Designing a minibinder against a Vibrio DUF3805 protein

A tryptophan on a β-strand, with two phenylalanines nearby, marks the binding site on this DUF3805 domain-containing protein from Vibrio. The site spans several strands, their loops and a helix rich in charged residues. The starting binder has 63 residues, forming two helices and a tail. All structures and binding effects described here are inferred by computation, not observed.

Target sequence: MSQYVHDGWSISLKNEWHSDNDENLVSFYDPQGHGVLQVSSYTKNTLVTESDLKELAREHIEAGARFKSYEQSGSQVITLAFGFDGIFWQYWYISIGSSALVVTYNCAEEDRNIEIESVKSMVSTIKAT

Starting binder: MKKKLTLEELIELAERLFKAFFSSSSLSEDPEYREFFYQIFIRALRFFLRRYVKKNGSFSFKV

Folding the sequences together gives this model.
Amino acid sequence: MSQYVHDGWSISLKNEWHSDNDENLVSFYDPQGHGVLQVSSYTKNTLVTESDLKELAREHIEAGARFKSYEQSGSQVITLAFGFDGIFWQYWYISIGSSALVVTYNCAEEDRNIEIESVKSMVSTIKAT
Amino acid sequence: MKKKLTLEELIELAERLFKAFFSSSSLSEDPEYREFFYQIFIRALRFFLRRYVKKNGSFSFKV
Repeated sequence: MSQYVHDGWSISLKNEWHSDNDENLVSFYDPQGHGVLQVSSYTKNTLVTESDLKELAREHIEAGARFKSYEQSGSQVITLAFGFDGIFWQYWYISIGSSALVVTYNCAEEDRNIEIESVKSMVSTIKAT
Repeated sequence: MKKKLTLEELIELAERLFKAFFSSSSLSEDPEYREFFYQIFIRALRFFLRRYVKKNGSFSFKV
């Protein structure tokens, strides 16, 4: 595992995964893999609450996507998954101070079970720096 | 039912799909929020599609 540090947060990556930073969007991927894990942030002028995260996820929840809510490393997390025209998506909304991280993984639907556990493992390490 | 699309046609389709999927809430009417999520979605999809097409030759959205 190697650590990637960005402005206000860090993630531990499996050795096969590379990073590509493009302004406010950081992409992580295995060159021999299937999908892409991306992290971006939305900053408020107040602390981000669980209710704020639910508001960010509201459209997906109203469209019927099941969600899970939990805490990790002092941060609130809301996660949900959906399929969209042959593409699998998994979202995590993570509070870090006054920022909400919007974390996404997507891949071809037929590949949804290939690297998702590795992705979840990496996402579980996201924390404030 | 599958249709081969150019990268630009895929991006245009992705934009239409984003608007349709997110158009049912007040968040879709907030320009700053909509732009933020549009960029996350379209850049993620673009990155995925480029890699997928390079590996497999094409991609078809299911209808």

Each round edits the parent sequence, meaning the best design so far. Residues belong to the binder unless assigned to the target.

1. The first edit is I40S, in helix 2, where isoleucine rests against target S40 and V102. Relative to the parent sequence, it makes a roughly equivalent binder in the prediction, and is not kept. Serine only grazes target S40, but the backbone of K62 gains a hydrogen bond to that of target D85, which may offset the lost packing.

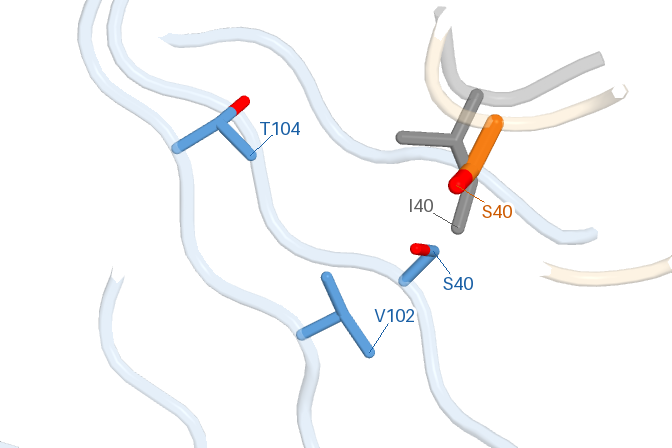
I40S beside target S40, V102 and T104, with the old side chain gray, the new one orange and target residues blue. Each close-up shows one of several predicted models, with close polar atoms joined by dashes; only those that persist from model to model count as bonds in the text.

2. F41Y and F59K are made together. F41, in helix 2, lies against target F84 and W89, and F59, in the tail, against target I87. The pair weakens predicted binding and is dropped. No reliable complex emerges, though either a hydroxyl or a charge could be costly on these nonpolar surfaces.

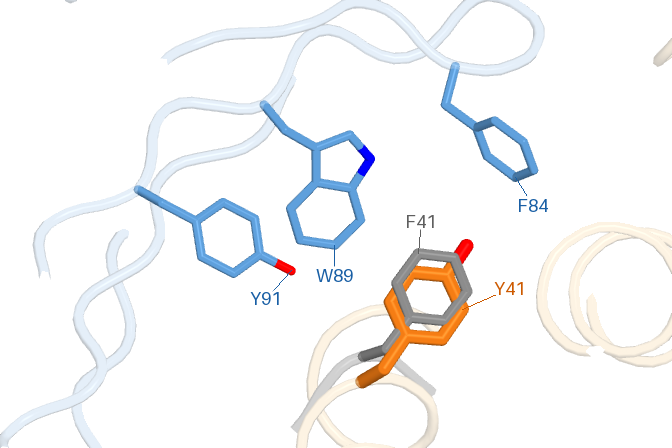
F41Y beside target F84, W89 and Y91.

3. F36W and F47V alter two helix 2 rings, the first touching target S41, Y42 and V102, the second target S27, Y29 and V36. The pair seems inconsequential for predicted binding, and the parent sequence stays. The variant cannot be placed with confidence, so this is weak evidence of tolerance.

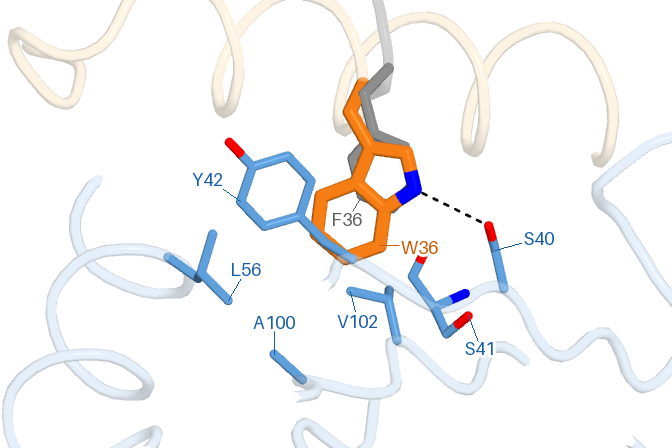
F36W among target S40, S41, Y42, L56 and V102.

4. F41L is paired with F48H. F41 meets target F84 and W89, while F48, further along helix 2, sits among target I87, N106, C107 and A108. The modelled interaction loses strength, and both edits are discarded. The pose is uncertain; losing a ring at 41 or adding polarity at 48 could each be responsible.

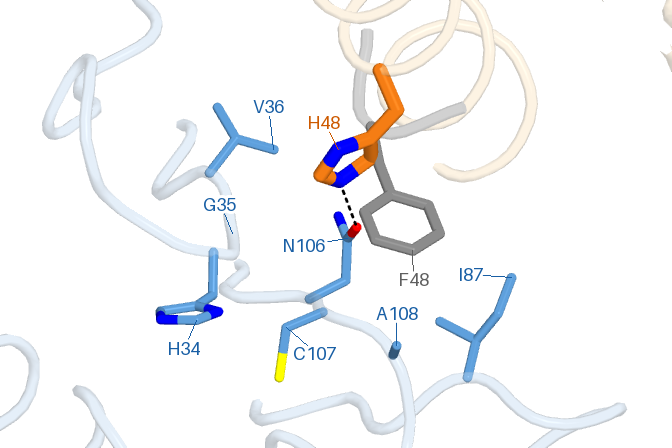
F48H beside target I87, N106, C107 and A108.

5. F21A and L27V shorten two helix 1 side chains. F21 contacts target H60, F82 and F84, whereas L27 only skims target E55, L56, R58 and E59. The pair is likely neutral for binding and is not retained. Alanine keeps a faint contact with target F84, and valine settles against target R58 and E59. The ring at 21 may be dispensable, or valine may compensate.

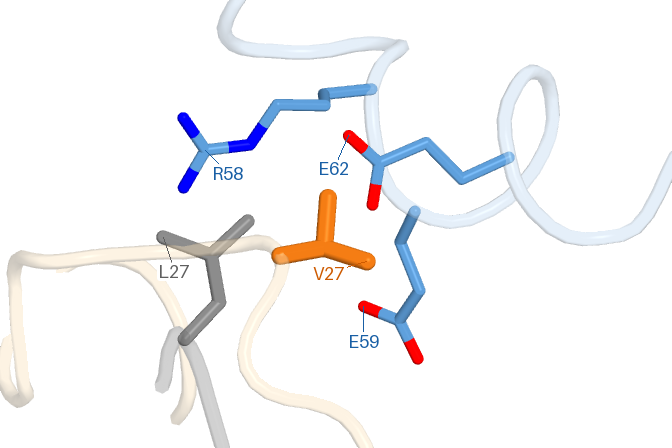
L27V beside target R58, E59 and E62, with the old binder laid onto the new pose.

6. Y33L and V53L lie in helix 2, where Y33 touches target L56 and V53 has no lasting contact. Following these edits, the target is predicted to be bound better, and the variant becomes the parent sequence. L33 reaches both Y42 and L56 of the target, and K62 gains the backbone bond to target D85. L53 remains off the interface, so a better hydrophobic fit at 33 is plausible, though unproven.

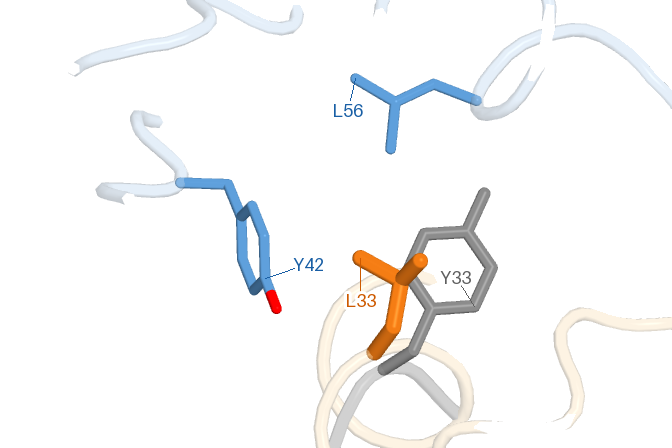
Y33L beside target Y42 and L56.

7. Next come Y52N and V63K. Y52, in helix 2, touches target A108 and hydrogen-bonds to target E110; the terminal V63 brushes target D85. The pair makes a far poorer binder in the prediction and is rejected. No dependable pose results. Asparagine may be too short to replace tyrosine, but the lysine could also contribute.

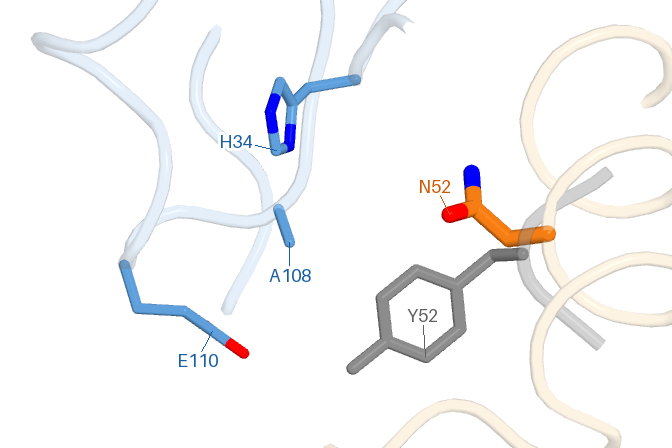
Y52N near target H34, A108 and E110.

8. R51N replaces a helix 2 arginine that lies along target Y29 and hydrogen-bonds to the backbone of target D30 and G35. This edit greatly weakens predicted binding and is not kept. The new contacts are uncertain, but asparagine probably lacks the length to cover the ring and reach the loop.

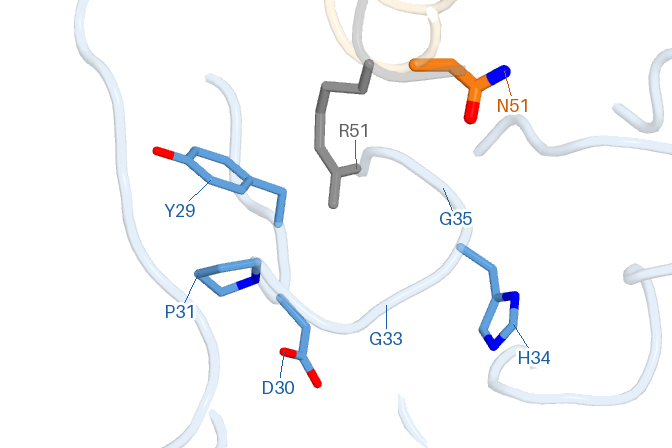
R51N near target Y29, D30 and G35.

9. F18Y is combined with I40V. F18, in helix 1, grazes target F84, and I40 meets target S40 and V102. The pair seems favorable to modelled binding, and both edits enter the parent sequence. Y18 lightly touches target E59 and F84, and V40 retains target V102. F61 gains target F84, while Y52 loses target A108. These small shifts do not reveal which edit helps.

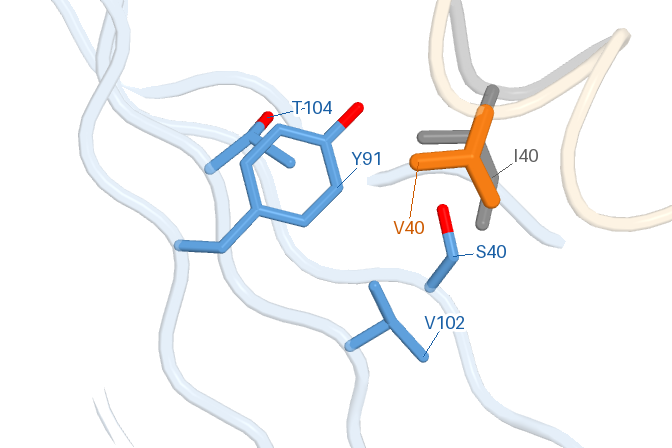
I40V beside target S40, Y91, V102 and T104.

10. A44G removes a methyl group from helix 2. Alanine rests on target W89, and its backbone hydrogen-bonds to target Q38. The predicted interaction keeps about the same strength, so alanine stays. Glycine gives up the tryptophan contact but adds a backbone bond to target N106, while R43 loses its bonds to target D22. Gains and losses apparently balance.

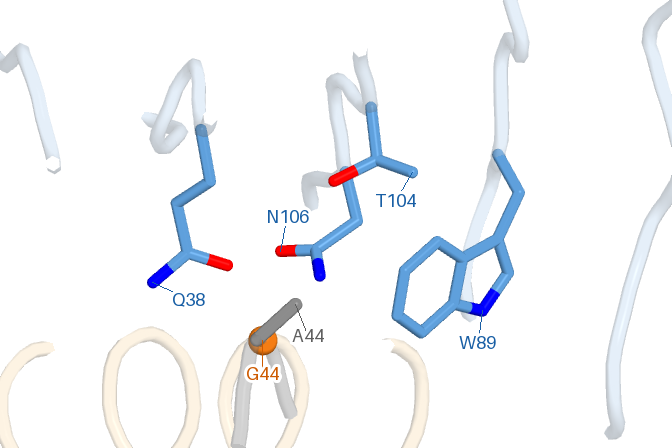
A44G beside target Q38, W89 and N106.

11. L17I and L45W change leucines in helices 1 and 2 that touch target F84 and W89, respectively. The pair is likely to be highly detrimental to binding and is discarded. No trustworthy complex is obtained. Tryptophan may crowd the site, or β-branched isoleucine may fit its helix poorly.

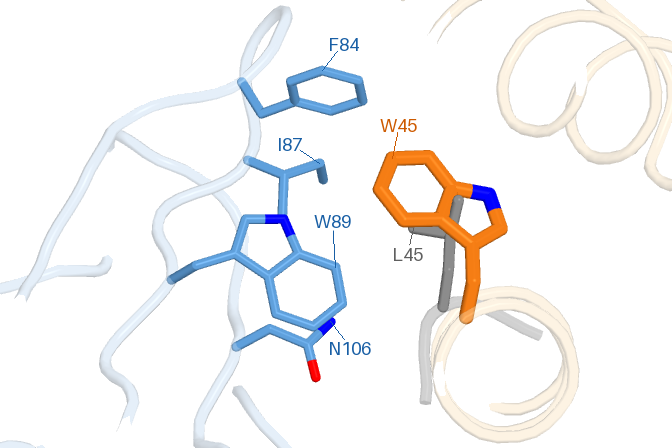
L45W near target F84, I87 and W89.

12. R51Y accompanies F59L. R51 engages target Y29 and the adjoining loop backbone, and F59 covers target I87. Following these edits, the target is expected to be bound worse, and neither is kept. Y51 contacts target Y29, H34, G35 and V36 and still bonds to the loop backbone, but L59 loses steady contact. The R43 salt bridge to target D22 and the A44 bond to target Q38 also disappear. Local gains at 51 may not repay these losses.

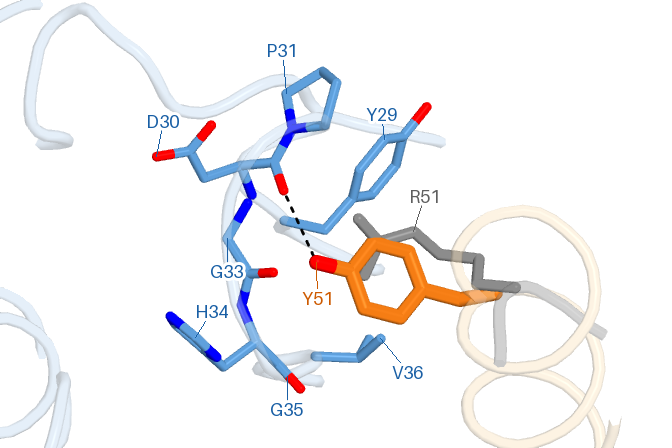
R51Y beside target Y29, D30, G33, H34, G35 and V36.

13. A14S adds a hydroxyl in helix 1, where alanine scarcely reaches target F84. The edit makes a poorer predicted binder and is dropped. Serine's own contact is just as faint, but F61 loses target F84 and I87, and K62 loses its backbone bond to target D85. The effect seems indirect, through the seating of the tail.

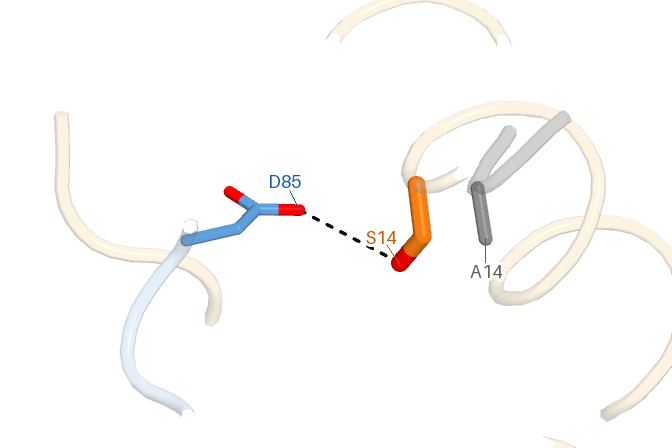
A14S near target D85.

14. F61L changes a tail ring that spans target F84, D85 and I87. It weakens computed binding, and the parent sequence stands. Leucine merely brushes target D85, suggesting that the broad aromatic ring is needed to cover this patch.

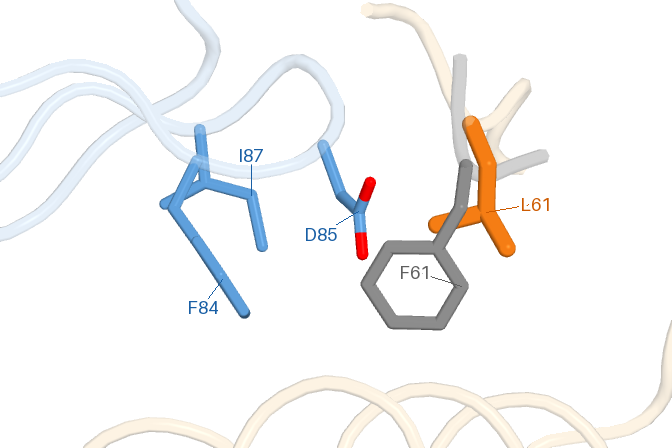
F61L beside target F84, D85 and I87.

15. F21K and F41M replace rings that, in the parent sequence, touch target A63 and target F84 and W89, respectively. The pair appears favorable to predicted binding and is carried forward. K21 forms a salt bridge with target D85, and Y18 hydrogen-bonds to target H60, while M41 retains only target W89. The new charge pairing may outweigh the lost packing.

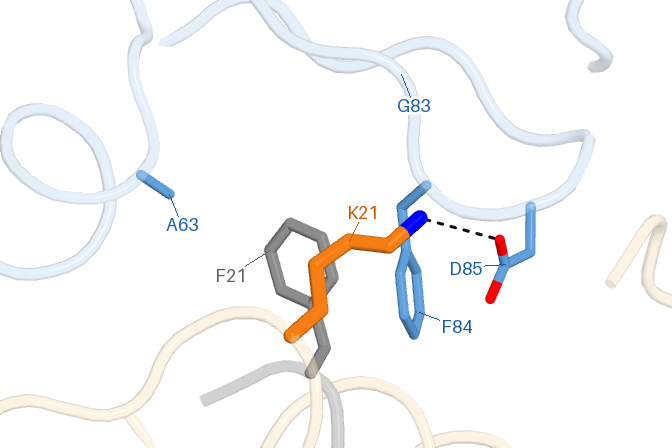
F21K near target A63, F84 and D85.

16. M41F restores the ring where methionine touches target W89. The modelled interaction gains strength, and this becomes the parent sequence. F41 again bridges target F84 and W89, and F36 recovers target S40 and V102, although Y18 loses its bond to target H60. Phenylalanine probably fills this aromatic hollow better. With the reversal, F21K is the only change left from round 15, so it accounts for the net predicted gain across both rounds.

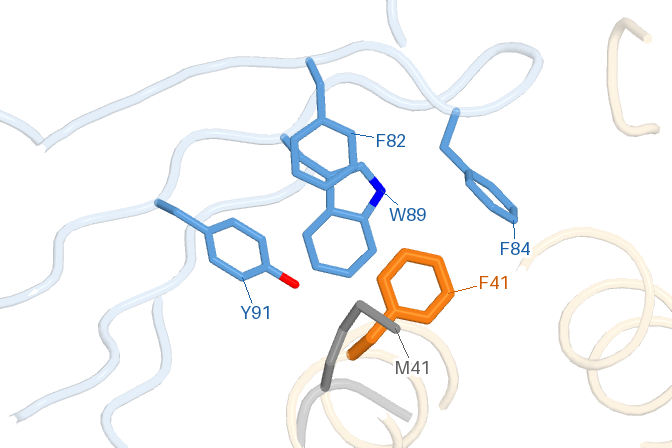
M41F among target F82, F84, W89 and Y91.

17. L17M is combined with F61L. L17 touches target F84, and F61 spans target F84, D85 and I87. The pair is likely very detrimental to binding and is rejected. M17 contacts target F84 and D85, L61 hardly reaches target D85, and the K21 salt bridge is lost. The drop exceeds that for F61L alone, perhaps because methionine displaces the lysine, although the parent sequence has also changed.

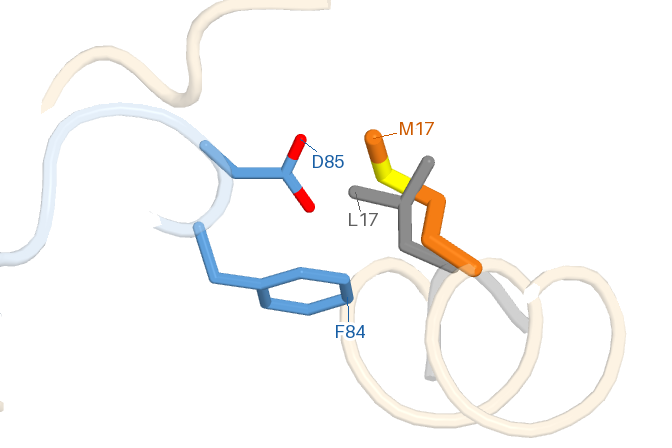
L17M beside target F84 and D85.

18. E29L and F37L alter a glutamate between the helices, with no stable target contact, and a helix 2 ring against target L56. Following these edits, the target is predicted to be bound better, and both are kept. L29 and L33 now rest against target E55, L37 preserves the contact with target L56, and F41 gains target F82. Removing a negative charge near the acidic target helix may help, as may a smaller residue at 37; the two are not tested separately.

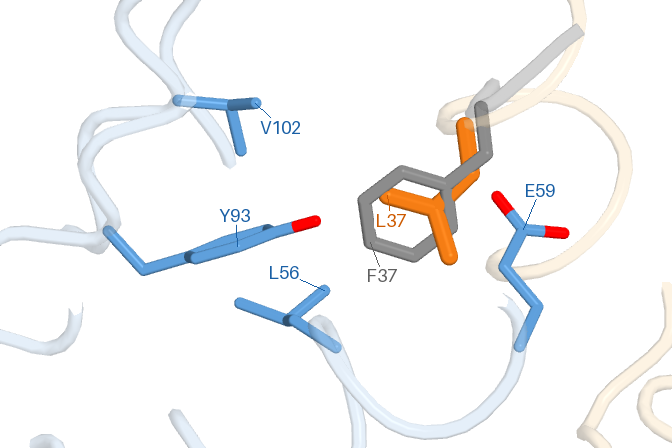
F37L near target L56, E59, Y93 and V102.

The best design overall comes from round 18 and carries F18Y, F21K, E29L, Y33L, F37L, I40V and V53L. It is predicted to bind far better than the starting binder, with a confidently modelled interface.

Final binder: MKKKLTLEELIELAERLYKAKFSSSSLSLDPELREFLYQVFIRALRFFLRRYLKKNGSFSFKV

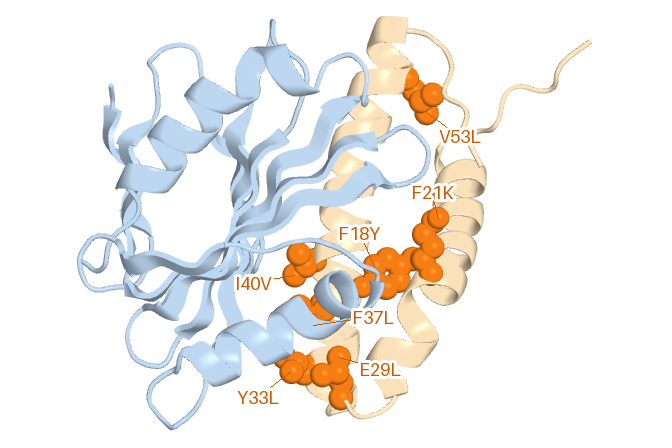
The final complex, with the target pale blue, the binder pale orange and side chains that differ from the start as orange spheres.

The predictions favor a hydrophobic core around target F84 and W89, with phenylalanine at binder position 41, leucines at 17 and 45, and a small residue at 44. They also favor a ring at 61 holding the tail against target F84 and D85, and a lysine at 21 pairing with that aspartate. Near target Y42, E55, L56 and V102, the best design uses aliphatic side chains at 29, 33, 37 and 40, each introduced as part of a pair. At the other end of helix 2, the predictions favor a long arginine at 51 reaching across target Y29 to the loop backbone, with more tentative support for rings at 48, 52 and 59. They argue against shortening R51 or F61, replacing F41 with methionine, or adding a hydroxyl at 14 and, less certainly, against extra bulk at 45 or polarity in the aromatic core.